The binder covered a mostly helical surface of a phage protein from bacteria, where phenylalanines, leucines and methionines lay among arginines and acidic residues.

The target sequence was: MNFDDQLHRYFGVRDVDALTPDALAAGIEHMRVDFGLETDGRRRFALWSLMFLLGDAPDLDEAFADPADRDAARDFMEMMERAEGDGD

The starting 84-residue minibinder was: SKKKQLKMIIVYFAFIFRFLNPNMDEKDKKIMKQLDELEKQVDDLTDDEIDKKMDSIVDQVDGSDELVQILILGLKILVYLVLN

Folding the sequences together gives this model.
């Protein structure tokens, strides 16, 4: 499977130029469904992180049963909030 | 600014990639090196040159592990959104 197949799988487009706000939102919802079905911890964290960066990710308690993964995600969120939040 | 946003996005993806890959193979190390180089070059590159360098990184993930492909997909999308 290659990049174009992944793009089409998640966002329903064959070219990044074709992304619209609606297509992006649909892709994030598709990722949320795939995240719920995914069992591999690394893939789950990658999907969560991507959804978070795209603007909407599941809550940490819902997202991660493994405490180590939850702690890693929390550390990431705190790092991102410190970098963005105050701008200090 | 657009260039500051791009650098921040690349740094975040490099962090995520390194965090998830404690034992990077040689292909992963090459991808990481290209991300680091791109971050340092962003201020000097045009939007078209940035897009071309992203496409080179995308080409390297062909046939790679799905985790790597998903990370690079996310990076490409975010870079595209900032550039447009």

Nothing was measured at the bench; all structures and binding outcomes were computed. Each mutant was built from and compared with the best design so far, called the reference. Mutated residues belong to the binder, and the partners they contact belong to the target.

The first mutant had alanine in place of Leu67, which touched target Arg42, and lysine in place of Leu78, which touched Leu53 and Leu54. Adding these mutations was predicted to tighten binding. Ala67 met Arg42 and Arg43, while Lys78 formed a salt bridge with Glu84. Extra room beside the arginines or the new charge pair may have helped. Both mutations entered the reference.

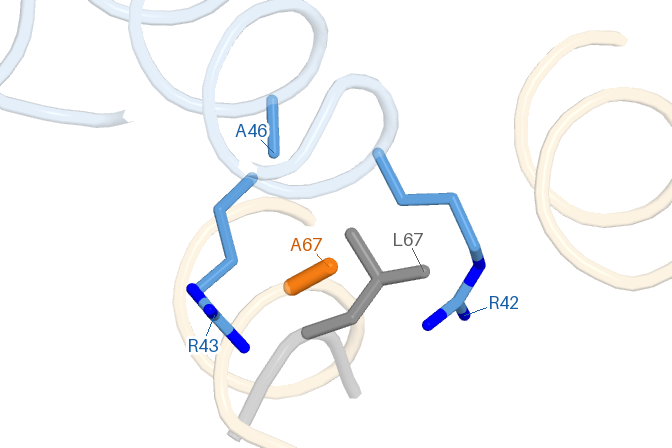
Alanine (orange) in place of Leu67 (gray), with target Arg42, Arg43 and Ala46 (blue). These views use one predicted model apiece and draw its polar contacts as dashes; a bond that most other predictions lack is treated as absent in the text.

Tyrosine went in place of both Gln69, which hydrogen-bonded to target Met1 and Gln6, and Leu73, which sat among Phe3, Leu7, Phe11 and Leu50. In the prediction, this mutant fell far short of the reference. It could not be placed reliably on the target, so crowding by the rings was only a guess.

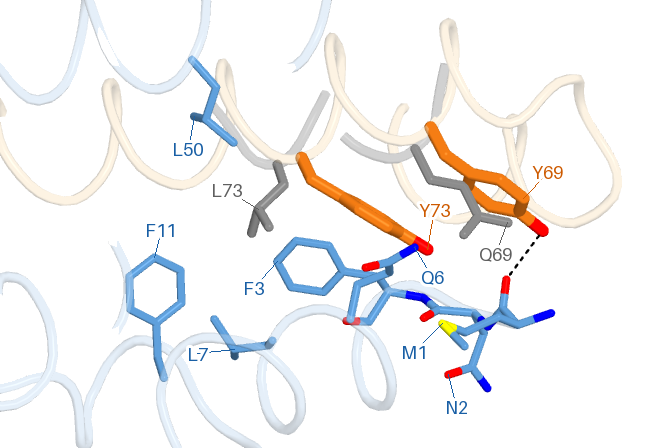
Tyrosines in place of Gln69 and Leu73, with target Met1, Phe3, Gln6 and Phe11.

Next came aspartate in place of Ser56, which had no steady partner, aspartate in place of Glu66, which paired with target Arg9, and proline in place of Ala67, beside Arg42 and Arg43. Computationally, the mutant bound comparably to the reference, which was retained. Pro67 kept both neighbors and Asp66 paired with Arg43, perhaps trading one salt bridge for an equivalent.

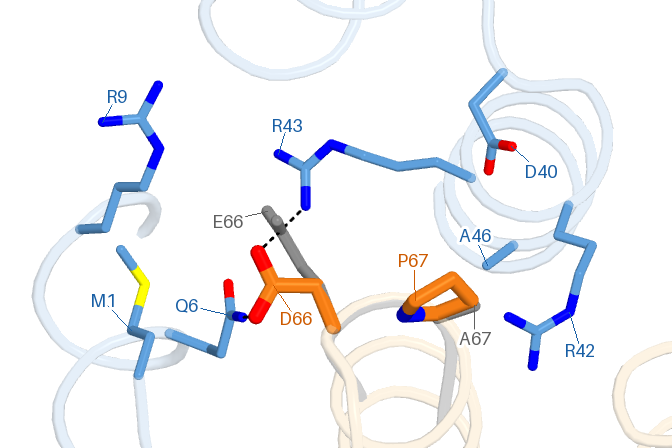
Proline in place of Ala67 and aspartate in place of Glu66, with target Arg9, Arg42 and Arg43.

Phenylalanine in place of Tyr12, which hydrogen-bonded to the backbone of target Met79, accompanied asparagine in place of Asp62, which bonded to that of Phe3. The predicted outcome was no real change, and neither was kept. Asn62 preserved its bond, while Phe12 lay against Phe52, Phe76 and Met80, possibly offsetting the lost hydroxyl.

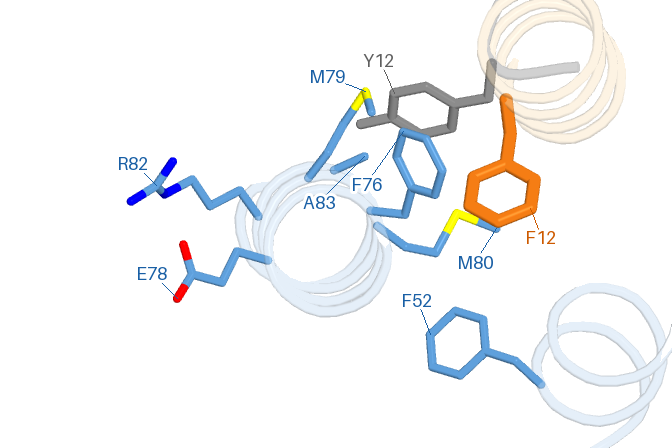
Phenylalanine in place of Tyr12, with target Phe52, Phe76, Met79 and Met80.

Another mutant combined isoleucine in place of Met8, beside target Arg82 and Ala83, leucine in place of Val11, without a steady partner, and tyrosine in place of Phe19, against Phe45 and Ala72. These were expected to strengthen binding, and all were carried forward. Tyr19 hydrogen-bonded to Asp69 and the backbone of Ala68 and Asp69, a plausible benefit that was not tested alone.

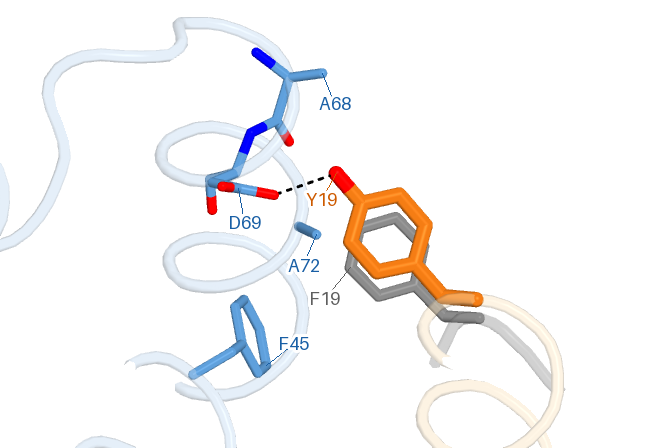
Tyrosine in place of Phe19, with target Phe45, Ala68, Asp69 and Ala72.

Methionine went in place of Ile70, which rested on target Ala46 and Leu47, and phenylalanine in place of Leu71, which grazed Ala46 and Ser49. As modelled, the mutant underperformed the reference. Met70 also reached Gln6, Phe71 remained marginal, and binder Gln69 lost its hold on Gln6, perhaps displaced by the longer methionine.

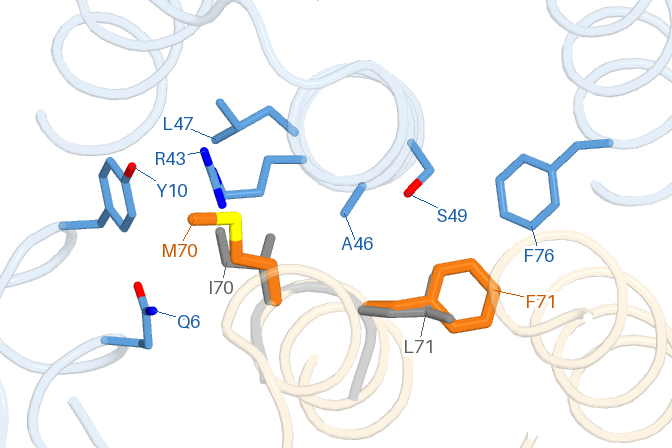
Methionine in place of Ile70 and phenylalanine in place of Leu71, with target Gln6, Ala46 and Leu47.

Tyrosine in place of Ile16, against target Phe45 and Phe76, came with glutamine in place of Glu66, the partner of Arg9. Computed binding compared unfavorably with the reference. Tyr16 gained hydrogen bonds to the target backbone, but binder Tyr19 lost its own, and the salt bridge vanished. Either bulk or lost charge could have been responsible.

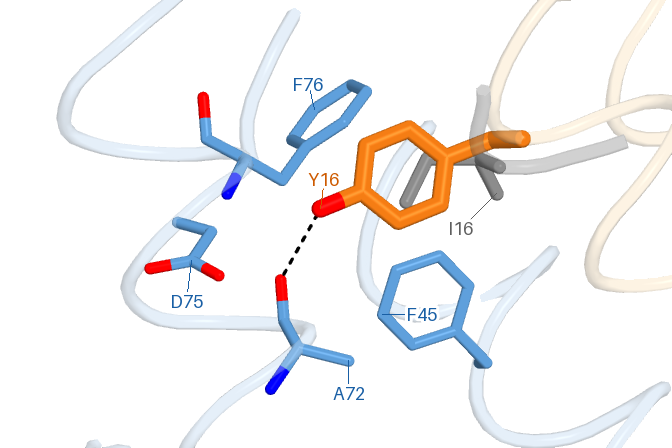
Tyrosine in place of Ile16, with target Phe45, Ala72 and Phe76.

Phenylalanine went in place of Leu20, beside target Arg42 and Phe45, with alanine in place of Asp65 and arginine in place of Glu66, acids that paired with Arg42 and Arg9 respectively. The predicted outcome was a large loss of binding. Phe20 kept its neighbors, but both salt bridges disappeared, and Arg66 sat near Arg9 and Arg43, which probably repelled it.

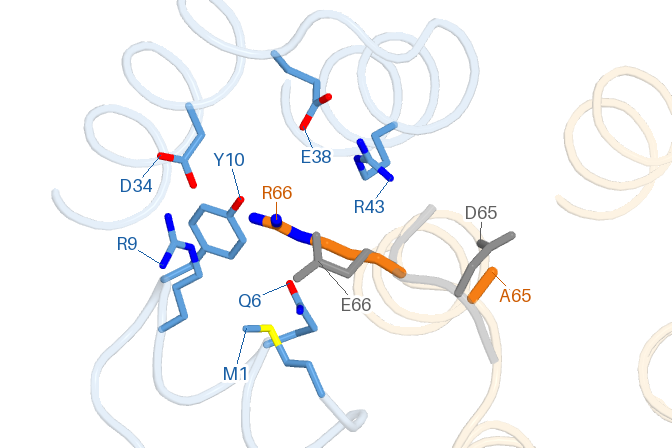
Arginine in place of Glu66 and alanine in place of Asp65, with target Arg9 and Arg43.

The next mutant had phenylalanine in place of Tyr19, bonded to target Asp69, glutamate in place of Ile70, on Ala46 and Leu47, and valine in place of Ile77, on Phe11 and Leu19. Together they were predicted to weaken binding greatly. Phe19 lost the hydrogen bonds and Val77 kept only Leu19. Glu70 paired with Arg43, which may not have repaid the cost of putting charge in a nonpolar site.

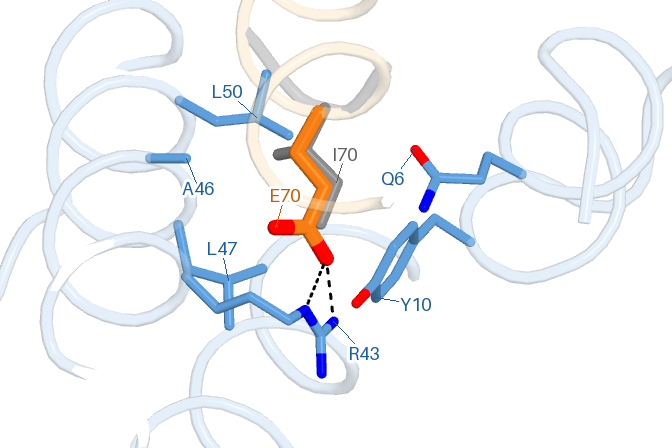
Glutamate in place of Ile70, with target Arg43, Ala46 and Leu47.

Arginine in place of Leu20, next to target Arg42 and Phe45, was joined by phenylalanine in place of Val58, which touched Phe3. The modelled mutant performed far below the reference. Arg20 paired with Asp69 but lost the backbone bond to Arg42, and Phe58 found no stable contact. Binder Tyr19 lost its bonds to the target backbone, suggesting competition around Asp69.

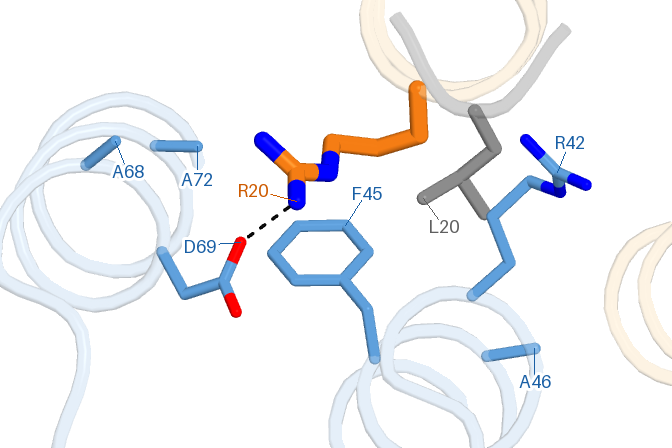
Arginine in place of Leu20, with target Arg42, Phe45 and Asp69.

Valine was tried alone in place of Ile16, which lay against target Phe45 and Phe76. Computationally, the mutant bound much like the reference and was not adopted here. Valine reached both rings, so the extra carbon appeared dispensable.

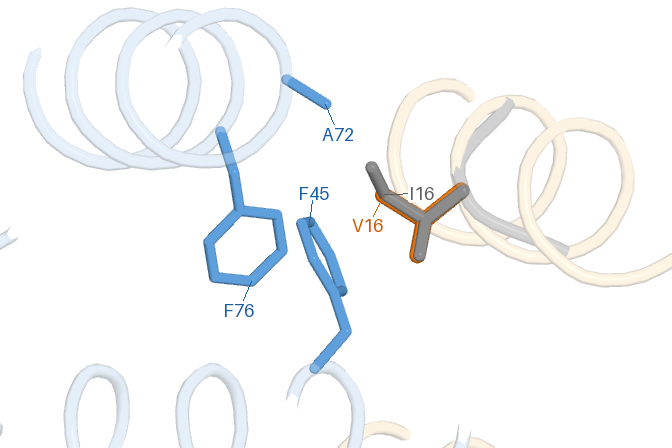
Valine in place of Ile16, with target Phe45 and Phe76.

Serine went in place of Ile72, which only brushed target Phe3. The predicted outcome was a gain in binding, making this the reference. Ser72 settled against Phe3, and distant binder residues Lys4 and Ile8 gained contact with Glu84, though other contacts lapsed. These shifts offered no clear explanation.

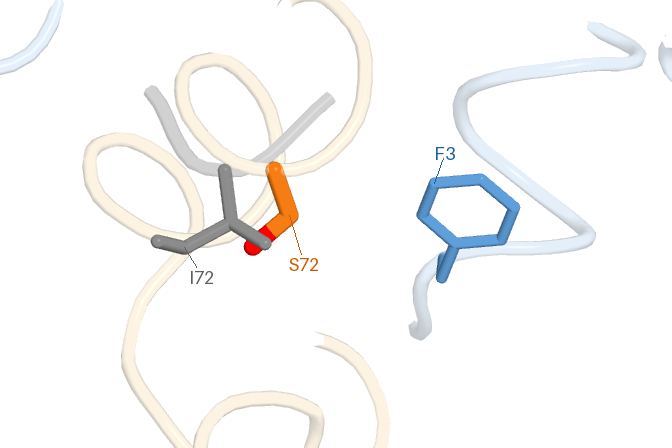
Serine in place of Ile72, with target Phe3.

Tyrosine in place of Leu20, against target Arg42, came with phenylalanine in place of Leu73, among Phe3, Leu7, Phe11 and Leu50. Adding them was expected to make binding much weaker. Tyr20 gained a hydrogen bond to Asp69 and Phe73 kept its neighbors, but binder Lys4 and Ile8 lost packing. The larger rings may have shifted how the binder sat.

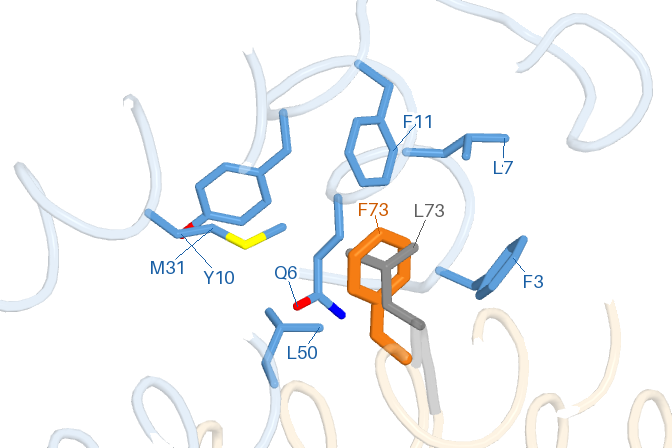
Phenylalanine in place of Leu73, with target Phe3, Leu7, Phe11 and Leu50.

Threonine went in place of Lys4, which paired with target Asp86, and lysine in place of Ile16, among Phe45, Ser49 and Phe76. In the prediction, the mutant trailed the reference badly. Thr4 lost contact, and Lys16, despite bonding to Ser49, probably paid for burying its charge between aromatic rings.

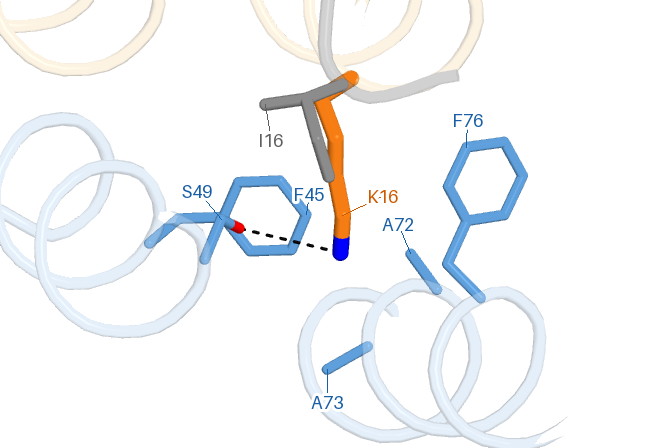
Lysine in place of Ile16, with target Phe45, Ser49 and Phe76.

Valine in place of Ile16, in that same site, returned alongside valine in place of Ile77, on target Phe11 and Leu19. Computed binding compared favorably with the reference, and both were kept. Each valine retained its hydrophobic partners, and binder Glu66 regained a lapsed salt bridge with Arg9. The earlier neutral result for binder Val16 hinted at a contribution from Val77, although the reference had since changed.

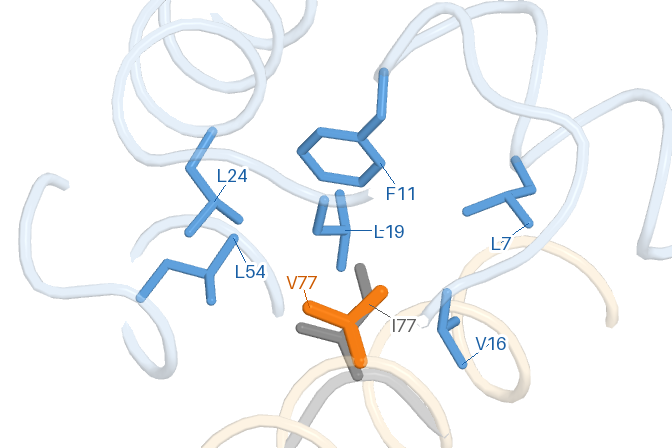
Valine in place of Ile77, with target Phe11 and Leu19.

Glutamine went in place of Ala67, beside target Arg42 and Arg43, and isoleucine in place of Lys76, on target Phe3 and Val16. The predicted outcome was essentially unchanged binding, so the reference stood. Both kept their partners, suggesting that these contacts needed no particular side chain.

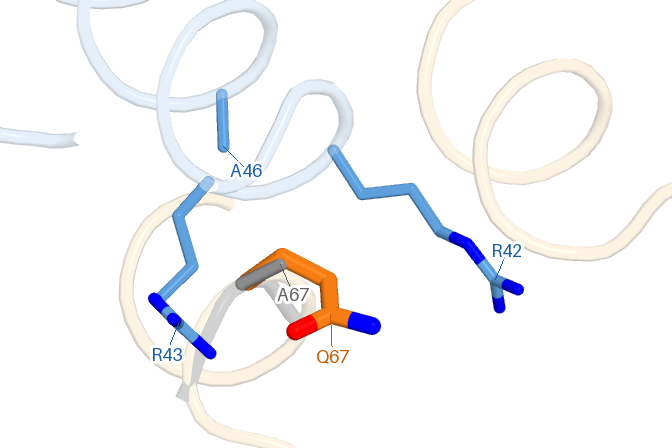
Glutamine in place of Ala67, with target Arg42 and Arg43.

Alanine went in place of Tyr80, which covered target Val16, Asp17 and Leu19. This was expected to leave binding no different, and was not kept. Ala80 touched only target Val16, while binder Asn84 gained a hydrogen bond to Asp17, possibly compensating.

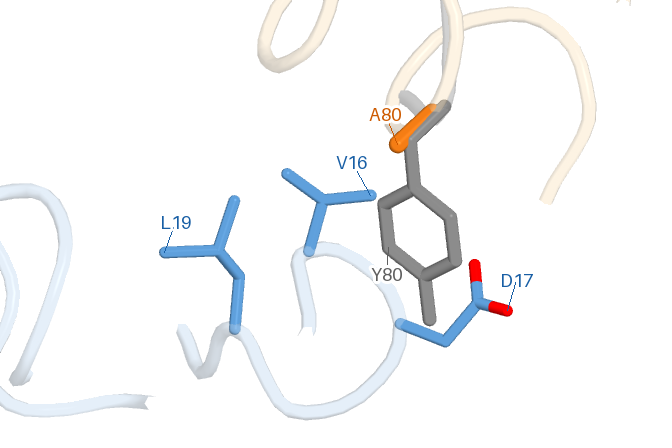
Alanine in place of Tyr80, with target Val16, Asp17 and Leu19.

Phenylalanine went in place of Gln69, which hydrogen-bonded to target Gln6 and the backbone of Met1. As modelled, the mutant greatly underperformed the reference. Phe69 rested on Met1 and Asn2 but could make neither bond, suggesting that this site depended on the glutamine's amide.

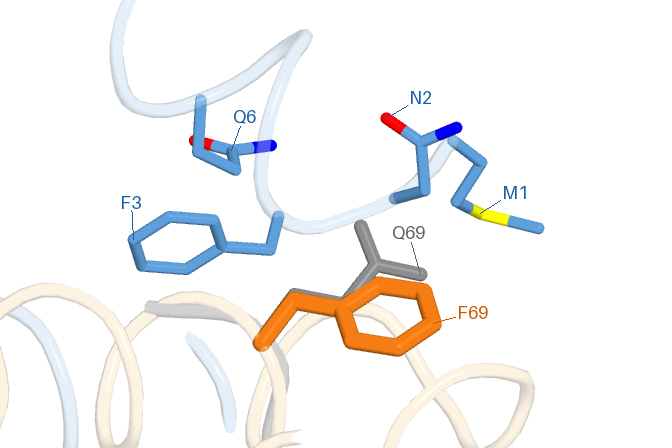
Phenylalanine in place of Gln69, with target Met1, Asn2 and Gln6.

Alanine in place of Tyr80, over target Val16, Asp17 and Leu19, was also combined with isoleucine in place of Ser72, which skimmed Phe3, and glycine in place of Lys78, by now against Leu53 and Leu54. Computationally, the mutant bound comparably to the reference and did not replace it. Ile72 touched Phe3, Ala80 touched target Val16, and Gly78 had no steady partner. None of the replaced side chains seemed essential here, despite serine's earlier benefit.

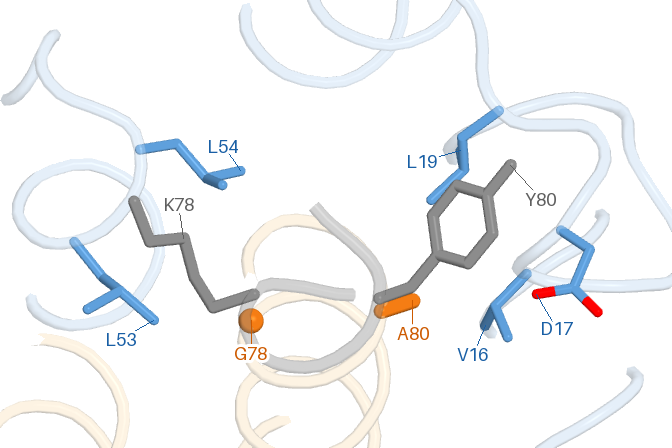
Alanine in place of Tyr80 and glycine in place of Lys78, with target Val16, Asp17, Leu53 and Leu54.

The best design overall was the mutant that introduced the two valines, and it was predicted to bind far better than the start. It differed from the start by carrying Ile8, Leu11, Val16, Tyr19, Ala67, Ser72, Val77 and Lys78.

Its sequence was: SKKKQLKIIILYFAFVFRYLNPNMDEKDKKIMKQLDELEKQVDDLTDDEIDKKMDSIVDQVDGSDEAVQILSLGLKVKVYLVLN

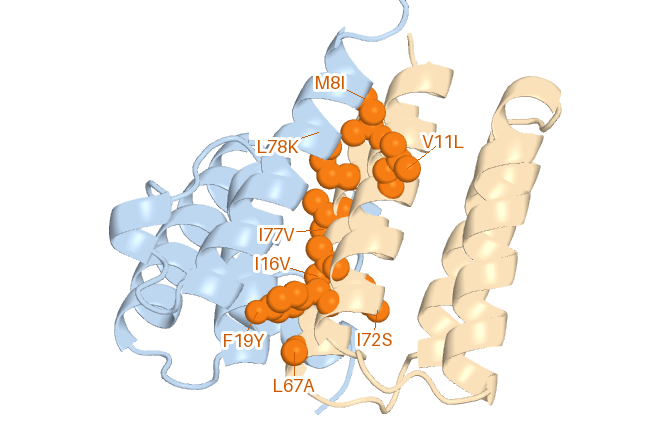
The whole final complex, with the target in pale blue, the binder in pale orange and the side chains that differ from the start as orange spheres.

The predictions favored a binder that laid two helices across the target's hydrophobic surface. On the first helix, that meant aromatic rings at 12 and 15, valine or isoleucine at 16 against target Phe45 and Phe76, tyrosine at 19 reaching target Asp69, and leucine at 20. On the fourth helix, it meant glutamine at 69 for hydrogen bonds to target Met1 and Gln6, with branched aliphatic side chains at 70, 73 and 77. Acids at 65 and 66 suited the target's arginines, while binder positions 67, 76, 78 and 80 tolerated variety.

The clearest thing to avoid was an aromatic ring at binder position 69. Mutants with rings at 16, 20 or 73, charge at 16, 20 or 70, or no acid at 66 were also predicted to bind more weakly, although those mutations always came with others.